The starting design is a 69-residue minibinder, with two helices and a short leading loop, set against Stage III sporulation protein AH from Bacillales. All the structures here are computed rather than measured, so every effect on binding is a prediction.

The target sequence, which may be a single domain of the protein: MLETYEKDVIGEDYRSLIEIASKKCDKFAFVKRKDMMADEKLAMKYFNEFVKDIKNSLIEMKEQSEWEVNKLLEATAYVCYYELNEQTKNFLQTKSNSLFGWIGSLPEDLILYSGDKVWLACNSHESYFFVNKELDNYEDLMKLLKNA

The starting binder: GKNPFGSLEAQKARRLRVIAQDVRDIRAHAEKIDSLIRNGEEPSFEDFELLHMKIQYFIYDVKKYARLL

The two are predicted to dock like this:
Amino acid sequence: MLETYEKDVIGEDYRSLIEIASKKCDKFAFVKRKDMMADEKLAMKYFNEFVKDIKNSLIEMKEQSEWEVNKLLEATAYVCYYELNEQTKNFLQTKSNSLFGWIGSLPEDLILYSGDKVWLACNSHESYFFVNKELDNYEDLMKLLKNA
Amino acid sequence: GKNPFGSLEAQKARRLRVIAQDVRDIRAHAEKIDSLIRNGEEPSFEDFELLHMKIQYFIYDVKKYARLL
């Protein structure tokens, strides 16, 4: 069962959200949309530099037209899956100041996984995210979101 | 994409709000580039990339809106 939120999570609330996620989630993903690139070679060069410090945590990069919060019409994107660990937690906490900040110069749409299930998925462009209420760690997340 | 939000009317309204933001963003990025060039400064590739990206978001959002008609 999914619950949708339309308010960004910013600053210390954002860093706290990532901290909570790191205790229950083992994987995250974000996306580089090919339809948003003026030049794919240059765009991927900048992206590879951006993620260089978490390269060893890369699980898989797949070219797809669909992910948890979007389905593209006539294009594909690189969906990049990473282990969630201490190094990548720090990366997520320092590279963006907010949930919806994952867009523009940053990869788009942060998705957090607990095992094979979505814990939280964000559509940054459309300014919403949803959380899975059926996961056993959602109460800590709810306390944060109620006070945010 | 996916439709987490309600009725067809609600979906159309939300899409129009997203498009309105795209238009404001395009104006902002275009004005920055125009100002740089008129002042004899060379815009960075990132300046052009960000404007390009906002134009592509607008095109995408208009196509999404059209599918609701």

Most of the contact comes from the binder's second helix. At one end, its F45 rests on the target's L42 and Y46. In the middle, binder residues M53, Q56 and Y57 gather around target M36, and at the far end Y60, K63, K64 and R67 lie against target L73. The first helix adds salt bridges from R14 and R15 to the target's E6 and E126, respectively, while the leading loop sets P4 and F5 against target Y128. Each variant is built on the best design so far, the current lead, and judged against it.

The first variant, Y57K, is far less likely to bind, by the model. The binder's tyrosine nestles against target M36, I103 and H125 and makes a hydrogen bond to target E108. With lysine there, the binder cannot be placed reliably, so there are no new contacts to read. A flexible, charged chain is probably a poor substitute for a broad ring on this partly nonpolar surface. The starting design remains the current lead.

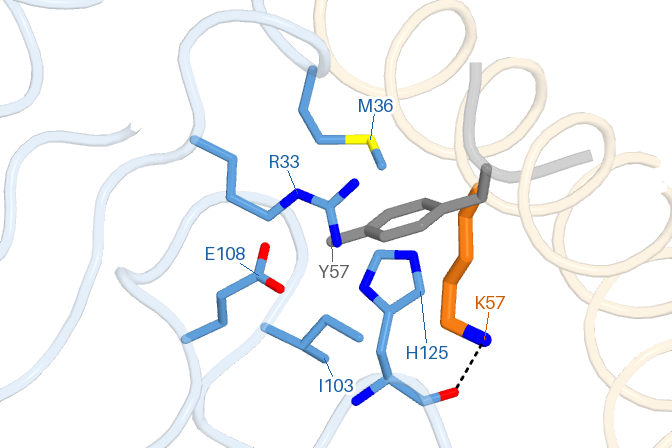
Y57K is shown with the old side chain in gray, the new one in orange, and target residues R33, M36, I103, E108 and H125 in blue. In every panel, a dashed line is a polar contact in that particular model; some don't hold up in repeat predictions, and the text doesn't count them.

With D61P, the modelled likelihood of binding also falls steeply. The aspartate hydrogen-bonds to target H125, although it sits near the like charge of target E126. The proline variant yields no trustworthy arrangement of the complex. Proline cannot replace that bond, and it lacks the backbone hydrogen a helix relies on, so it may also distort the binder's main contact helix.

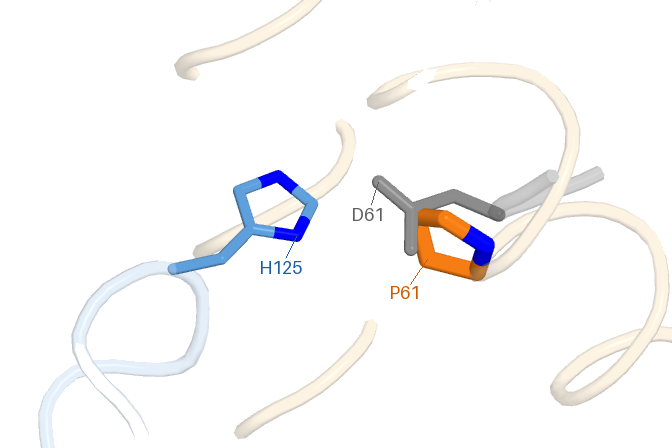
D61P appears beside the target's H125.

Y60E makes the design more likely to bind, by the model. The tyrosine, on the second helix, had a hydrogen bond to target N70 and leaned on target L73. Glutamate instead forms a salt bridge with target R33, despite the nearby negative charge of target D35. Binder K64 also leaves target L73 to pair with target E126, and binder F45 and E49 pick up contacts with target A38 and M37. The new polar pairings plausibly outweigh the lost ring. Y60E is carried forward in the current lead.

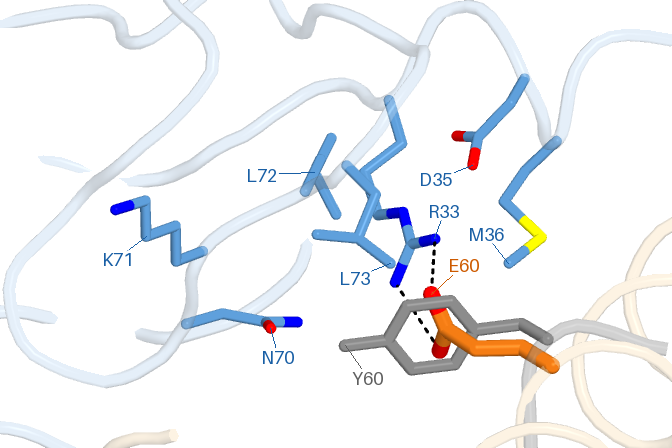
Y60E is shown among target residues including R33, D35, N70 and L73.

K2S leaves the predicted chance of binding about where it was. This loop lysine paired with target E66 in the starting design, but it has no lasting contact in the current lead, and serine finds none either. There seems to be little to lose here, and the edit is not kept.

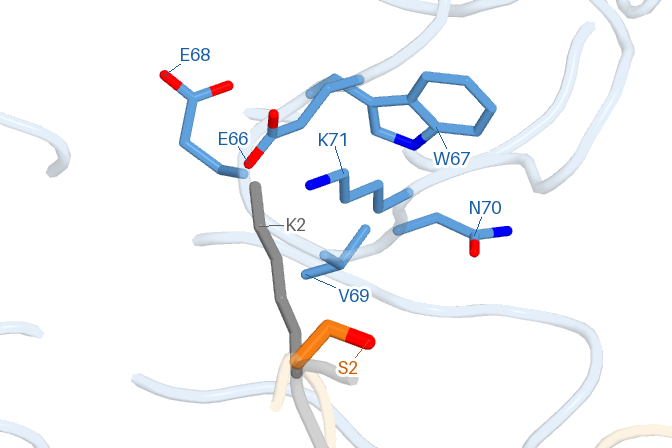
K2S is drawn with the target stretch from E66 to K71.

The model rates Y57S as less likely to bind. Serine only grazes target M36 and H125, giving up the tyrosine's packing on target I103 and its hydrogen bond to target E108. Both side chains carry a hydroxyl, but serine holds it close to the backbone, apparently too far away to do the same job.

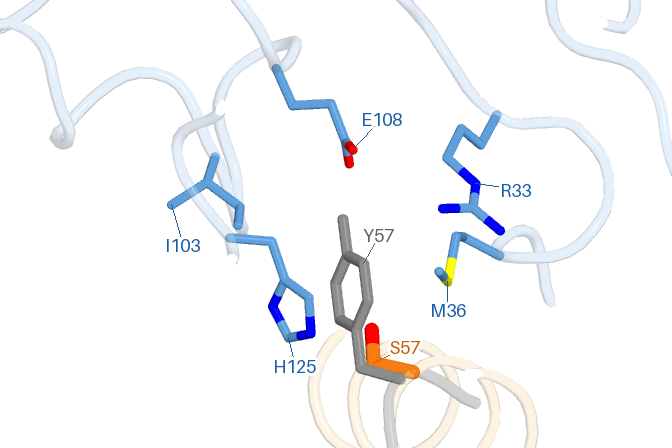
Y57S is shown with target R33, M36, I103, E108 and H125.

K2Y comes out about as likely to bind as the current lead, by the model. Where the lysine had no settled partner, tyrosine brushes target Y128. So light a touch from a loop probably adds little, and K2 stays.

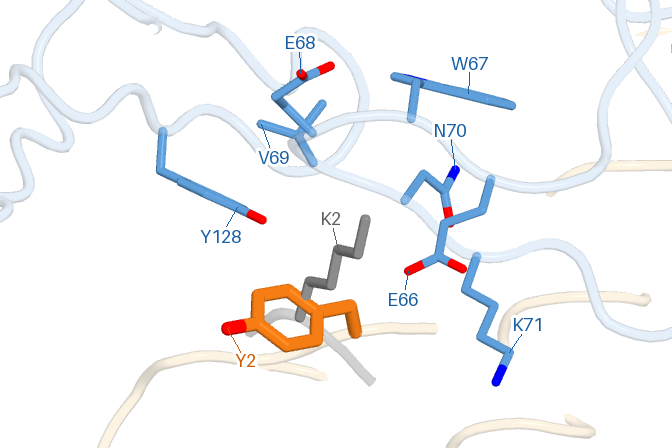
K2Y appears with target Y128 and residues E66 to K71.

For E49A+L50T, the prediction is essentially unchanged. On the second helix, E49 lay against target M37 and hydrogen-bonded to the backbone of target A38, while L50 rested on target G104. Alanine just reaches A38, and threonine makes no consistent contact. Elsewhere, binder F45 loses some packing and E46 its hydrogen bond, while Y57 gains packing on target E108 and K64 a bond to target N70. Gains may offset losses, though the contacts alone do not explain the tie. Neither edit is kept.

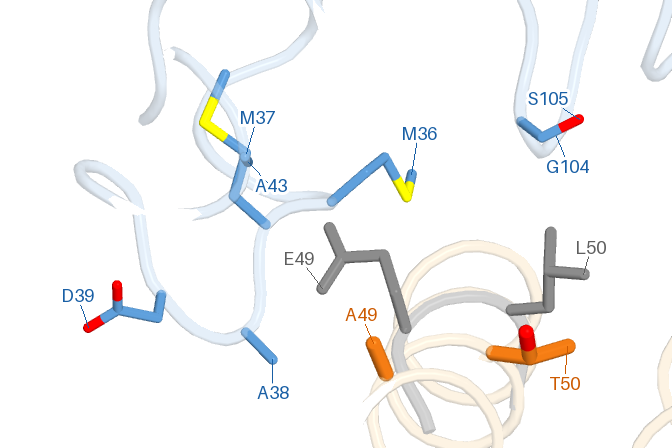
E49A+L50T is shown near target residues including M37, A38, G104 and S105.

N3A+Y57N is much less likely to bind, according to the model. Binder position 3, in the loop, has no stable contact before or after. At position 57, asparagine still meets target M36 and H125 but no longer engages I103 or E108. The other results at 57 make that loss the natural suspect, although an effect of N3A on the loop's shape cannot be excluded.

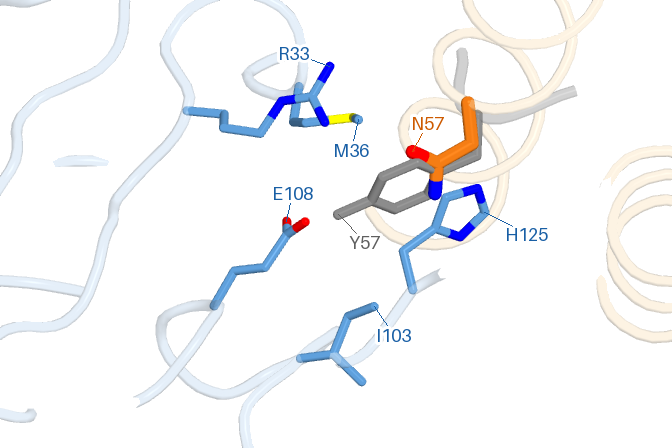
The Y57N edit is drawn with target R33, M36, I103, E108 and H125.

F5W+R67Q makes no real difference to the modelled chance of binding. In the loop, tryptophan keeps the phenylalanine's contacts with target T4 and Y128 and adds target E6. Near the end of the second helix, glutamine only skims target L73, where arginine had packed. The edits might cancel, or each might matter little. The current lead stands.

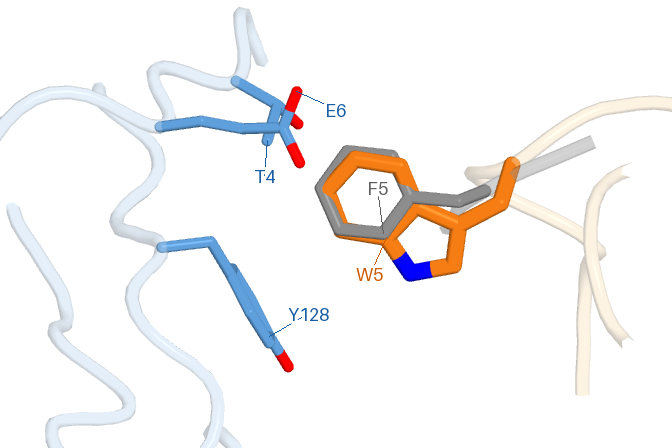
The F5W edit is shown against target T4, E6 and Y128.

Binding becomes less likely, by the model, with F45L+M53W. The phenylalanine spread across target A38, L42 and Y46, whereas leucine scarcely reaches L42. Tryptophan keeps the methionine's packing on target M36 and G104 and adds a hydrogen bond to the M36 backbone, but binder E46 and E49 lose their own bonds to the target. Reduced coverage at 45 is a plausible cause, as is extra bulk at 53, and this pair cannot separate them.

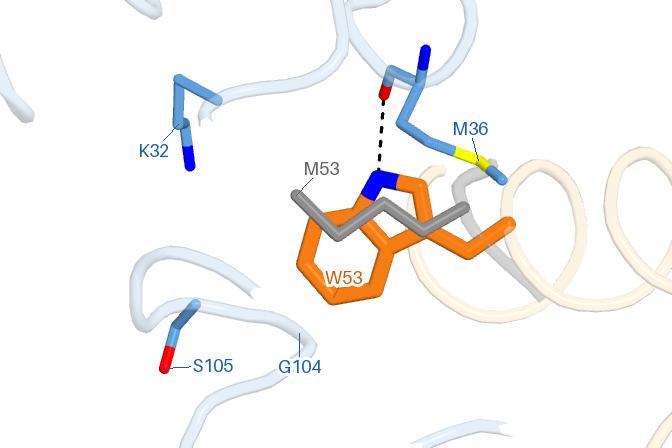
The M53W edit appears with target K32, M36, G104 and S105.

V18L+E49N is predicted to be more likely to bind. On the first helix, leucine lies against target E126, where valine had touched target H125. Asparagine at 49 gives up contact with target M37 but keeps the hydrogen bond to the backbone of target A38. Binder F45 now extends onto target D39 and A43, and R14 gains a salt bridge to target E126. A shorter, neutral residue at 49 may let that end of the helix settle better, but neither edit can be credited alone. Both join Y60E in the current lead.

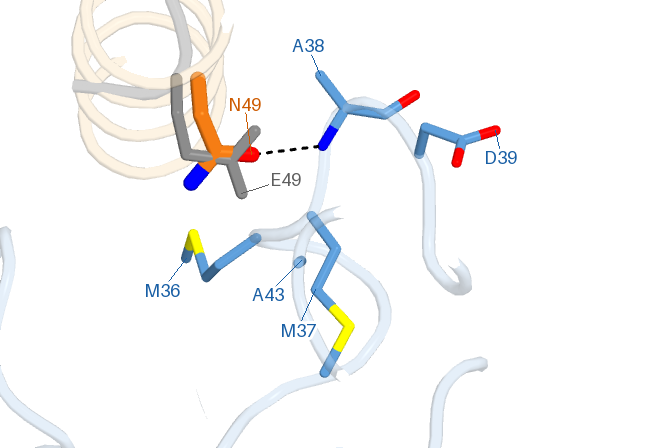
The E49N edit is shown with target M36, M37, A38, D39 and A43.

A66L is neither more nor less likely to bind, by the model. Late in the second helix, alanine has no regular contact with the target, and leucine makes none. A few contacts of binder R14 and F45 drop away without evident cost. The larger side chain seems to have nothing on the target to cover, and it is not adopted.

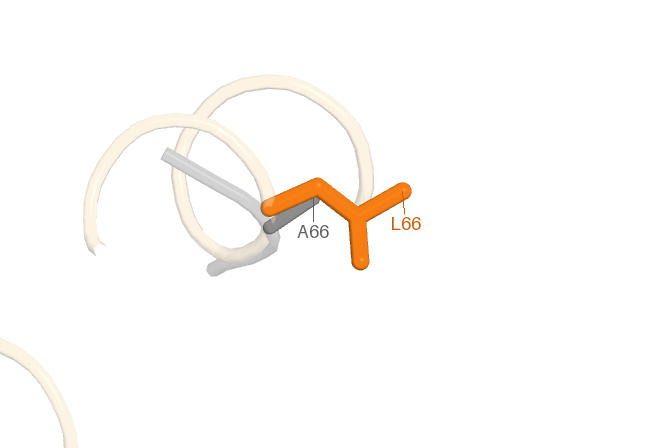
A66L is shown with no target residue close enough to draw.

R15N also leaves the predicted odds of binding roughly level. The arginine, on the first helix, forms a salt bridge with target E126, while asparagine has no fixed partner. Binder R14 loses its bridge to E126 too, but binder D61 is no longer close to that like charge, and K2 pairs with target E66. The R15 bridge looks dispensable, though the current lead retains it.

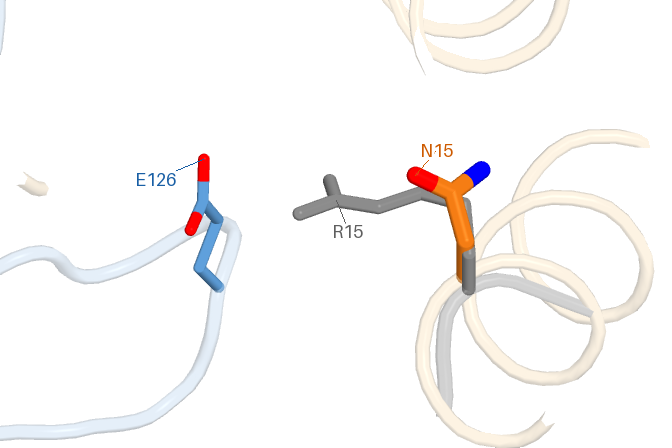
R15N is drawn beside target E126.

By the model, R15Q+F45E lowers the likelihood of binding. Glutamine at 15 loses the bridge to target E126. At 45, the ring had covered target A38, D39, L42, A43 and Y46, and glutamate keeps only L42. Since R15N shed the same bridge harmlessly, the likelier cause is F45E, which puts a charge on a largely nonpolar patch.

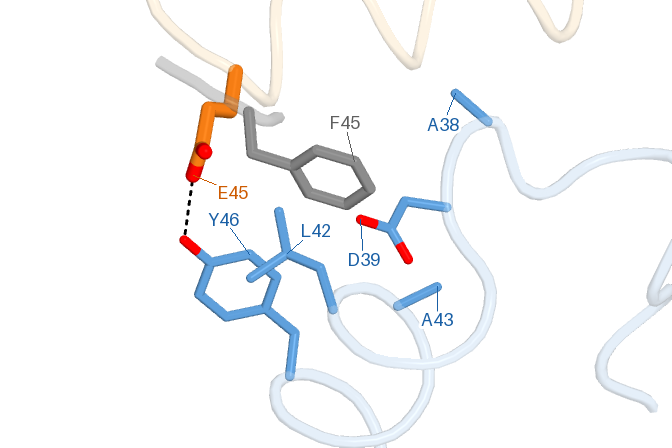
The F45E edit is shown with target A38, D39, L42, A43 and Y46.

Y57V is less likely to bind than the current lead, in the model's estimate. Valine maintains contact with target M36 and H125 but misses I103 and cannot hydrogen-bond to E108. The bonds from binder E46 to target S105 and from binder D61 to target H125 also disappear. Being nonpolar is apparently not enough here: the site seems to need the tyrosine's reach, and perhaps its hydroxyl.

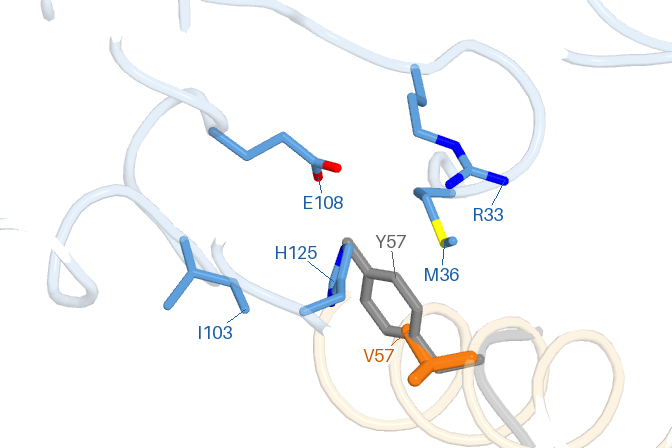
Y57V appears among target R33, M36, I103, E108 and H125.

With G1L, the computed chance of binding holds about steady. Glycine at the binder's tip has no persistent contact, whereas leucine lies on target L2 and F130. Binder R14 meanwhile loses its bridge to target E126. Chain ends are often mobile, which may be why the new packing brings no benefit. The edit is left behind.

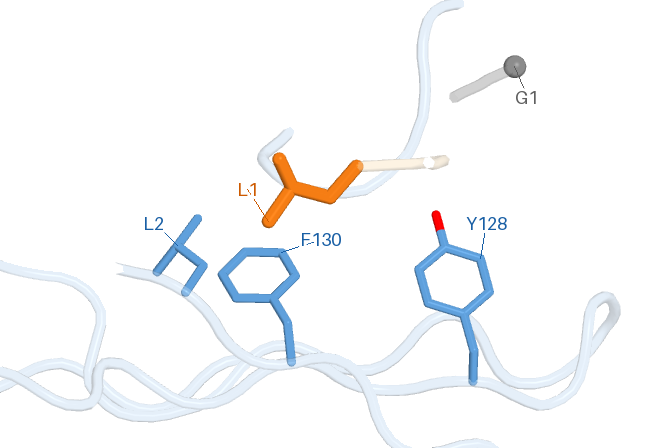
G1L is shown with target L2, Y128 and F130, with the old binder laid onto the new pose.

K54A raises the modelled likelihood of binding. Neither lysine nor alanine at this second-helix position holds a contact with the target, and the only gain is a hydrogen bond from binder N49 to the backbone of target M36. The contacts leave the result largely unexplained. Alanine favors helices, so it may steady the segment carrying H52, M53 and Y57. K54A becomes part of the current lead.

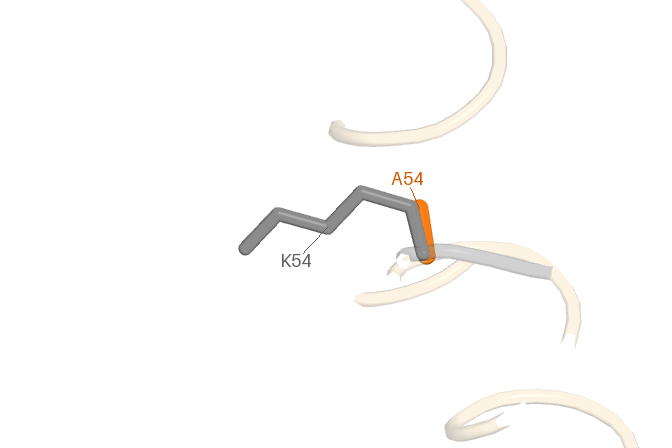
K54A is shown without target residues, as none is near enough to draw.

E46L is about equally likely to bind, by the model. The glutamate, on the second helix, both touches and hydrogen-bonds to target S105. Leucine keeps the touch without the bond, suggesting that this bond adds little. E46 stays.

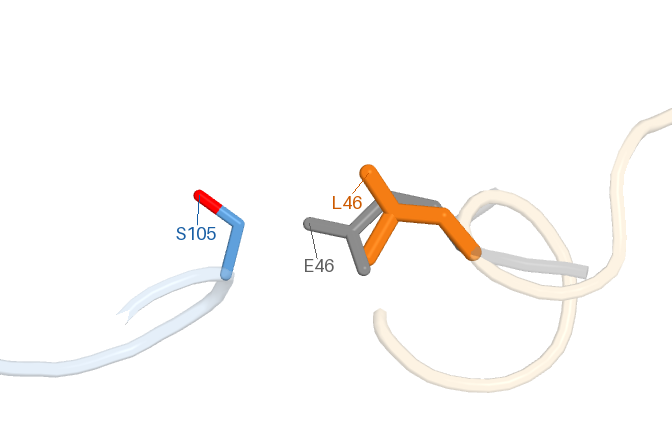
E46L is drawn next to target S105.

The model finds E60Q as likely to bind as the current lead, or close to it. Glutamate pairs with target R33 while sitting near the negative target D35, and glutamine hydrogen-bonds to both. Giving up an attraction along with a repulsion may be an even trade, so a polar link to R33 seems to matter more than the charge itself. E60 is retained.

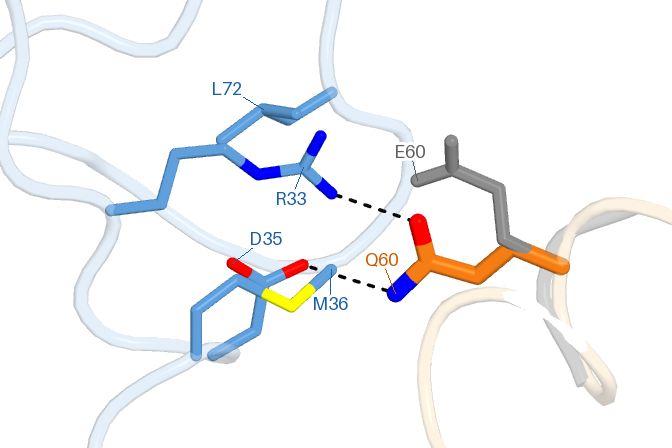
E60Q is shown with target R33, D35, M36 and L72.

The best design overall carries V18L+E49N+K54A+Y60E. By the model, it is far more likely to bind than the starting design, and its interface is predicted with confidence.

Its sequence: GKNPFGSLEAQKARRLRLIAQDVRDIRAHAEKIDSLIRNGEEPSFEDFNLLHMAIQYFIEDVKKYARLL

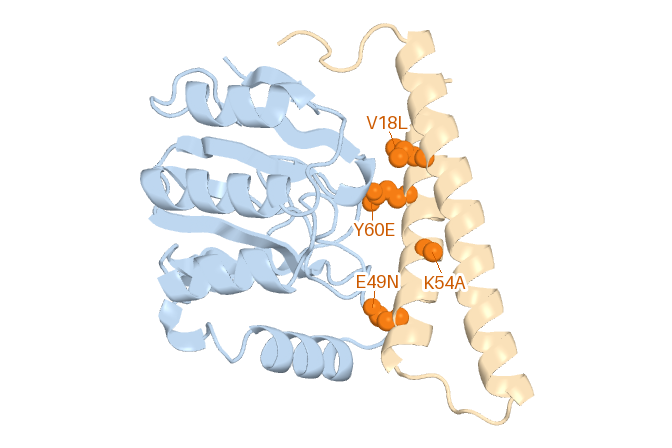
The whole final complex is shown with the target in pale blue, the binder in pale orange, and the side chains that differ from the start as orange spheres.

Against this target, the predictions favor a continuous helix with two aromatic anchors. The clearest is tyrosine at binder position 57, which covers target M36, I103 and H125 while bonding to E108. Every variant replacing it fares worse. The other is phenylalanine at 45, on the patch around target L42 and Y46, although that evidence comes from paired edits. Between them, binder H52, M53 and Q56 surround target M36.

Around the anchors, the predictions favor glutamate or glutamine at binder position 60, facing target R33, and alanine over lysine at 54. Asparagine at 49, bonding to the target's backbone, is favored in combination with leucine at 18. The edits tried at binder positions 1, 2, 46 and 66 change little, as do R15N and the F5W+R67Q pair, so a contact gained or lost at the edge is a weak guide. What the predictions disfavor is a small or charged residue at 57, proline within the contact helix at 61 and, most likely, the loss of the ring at 45.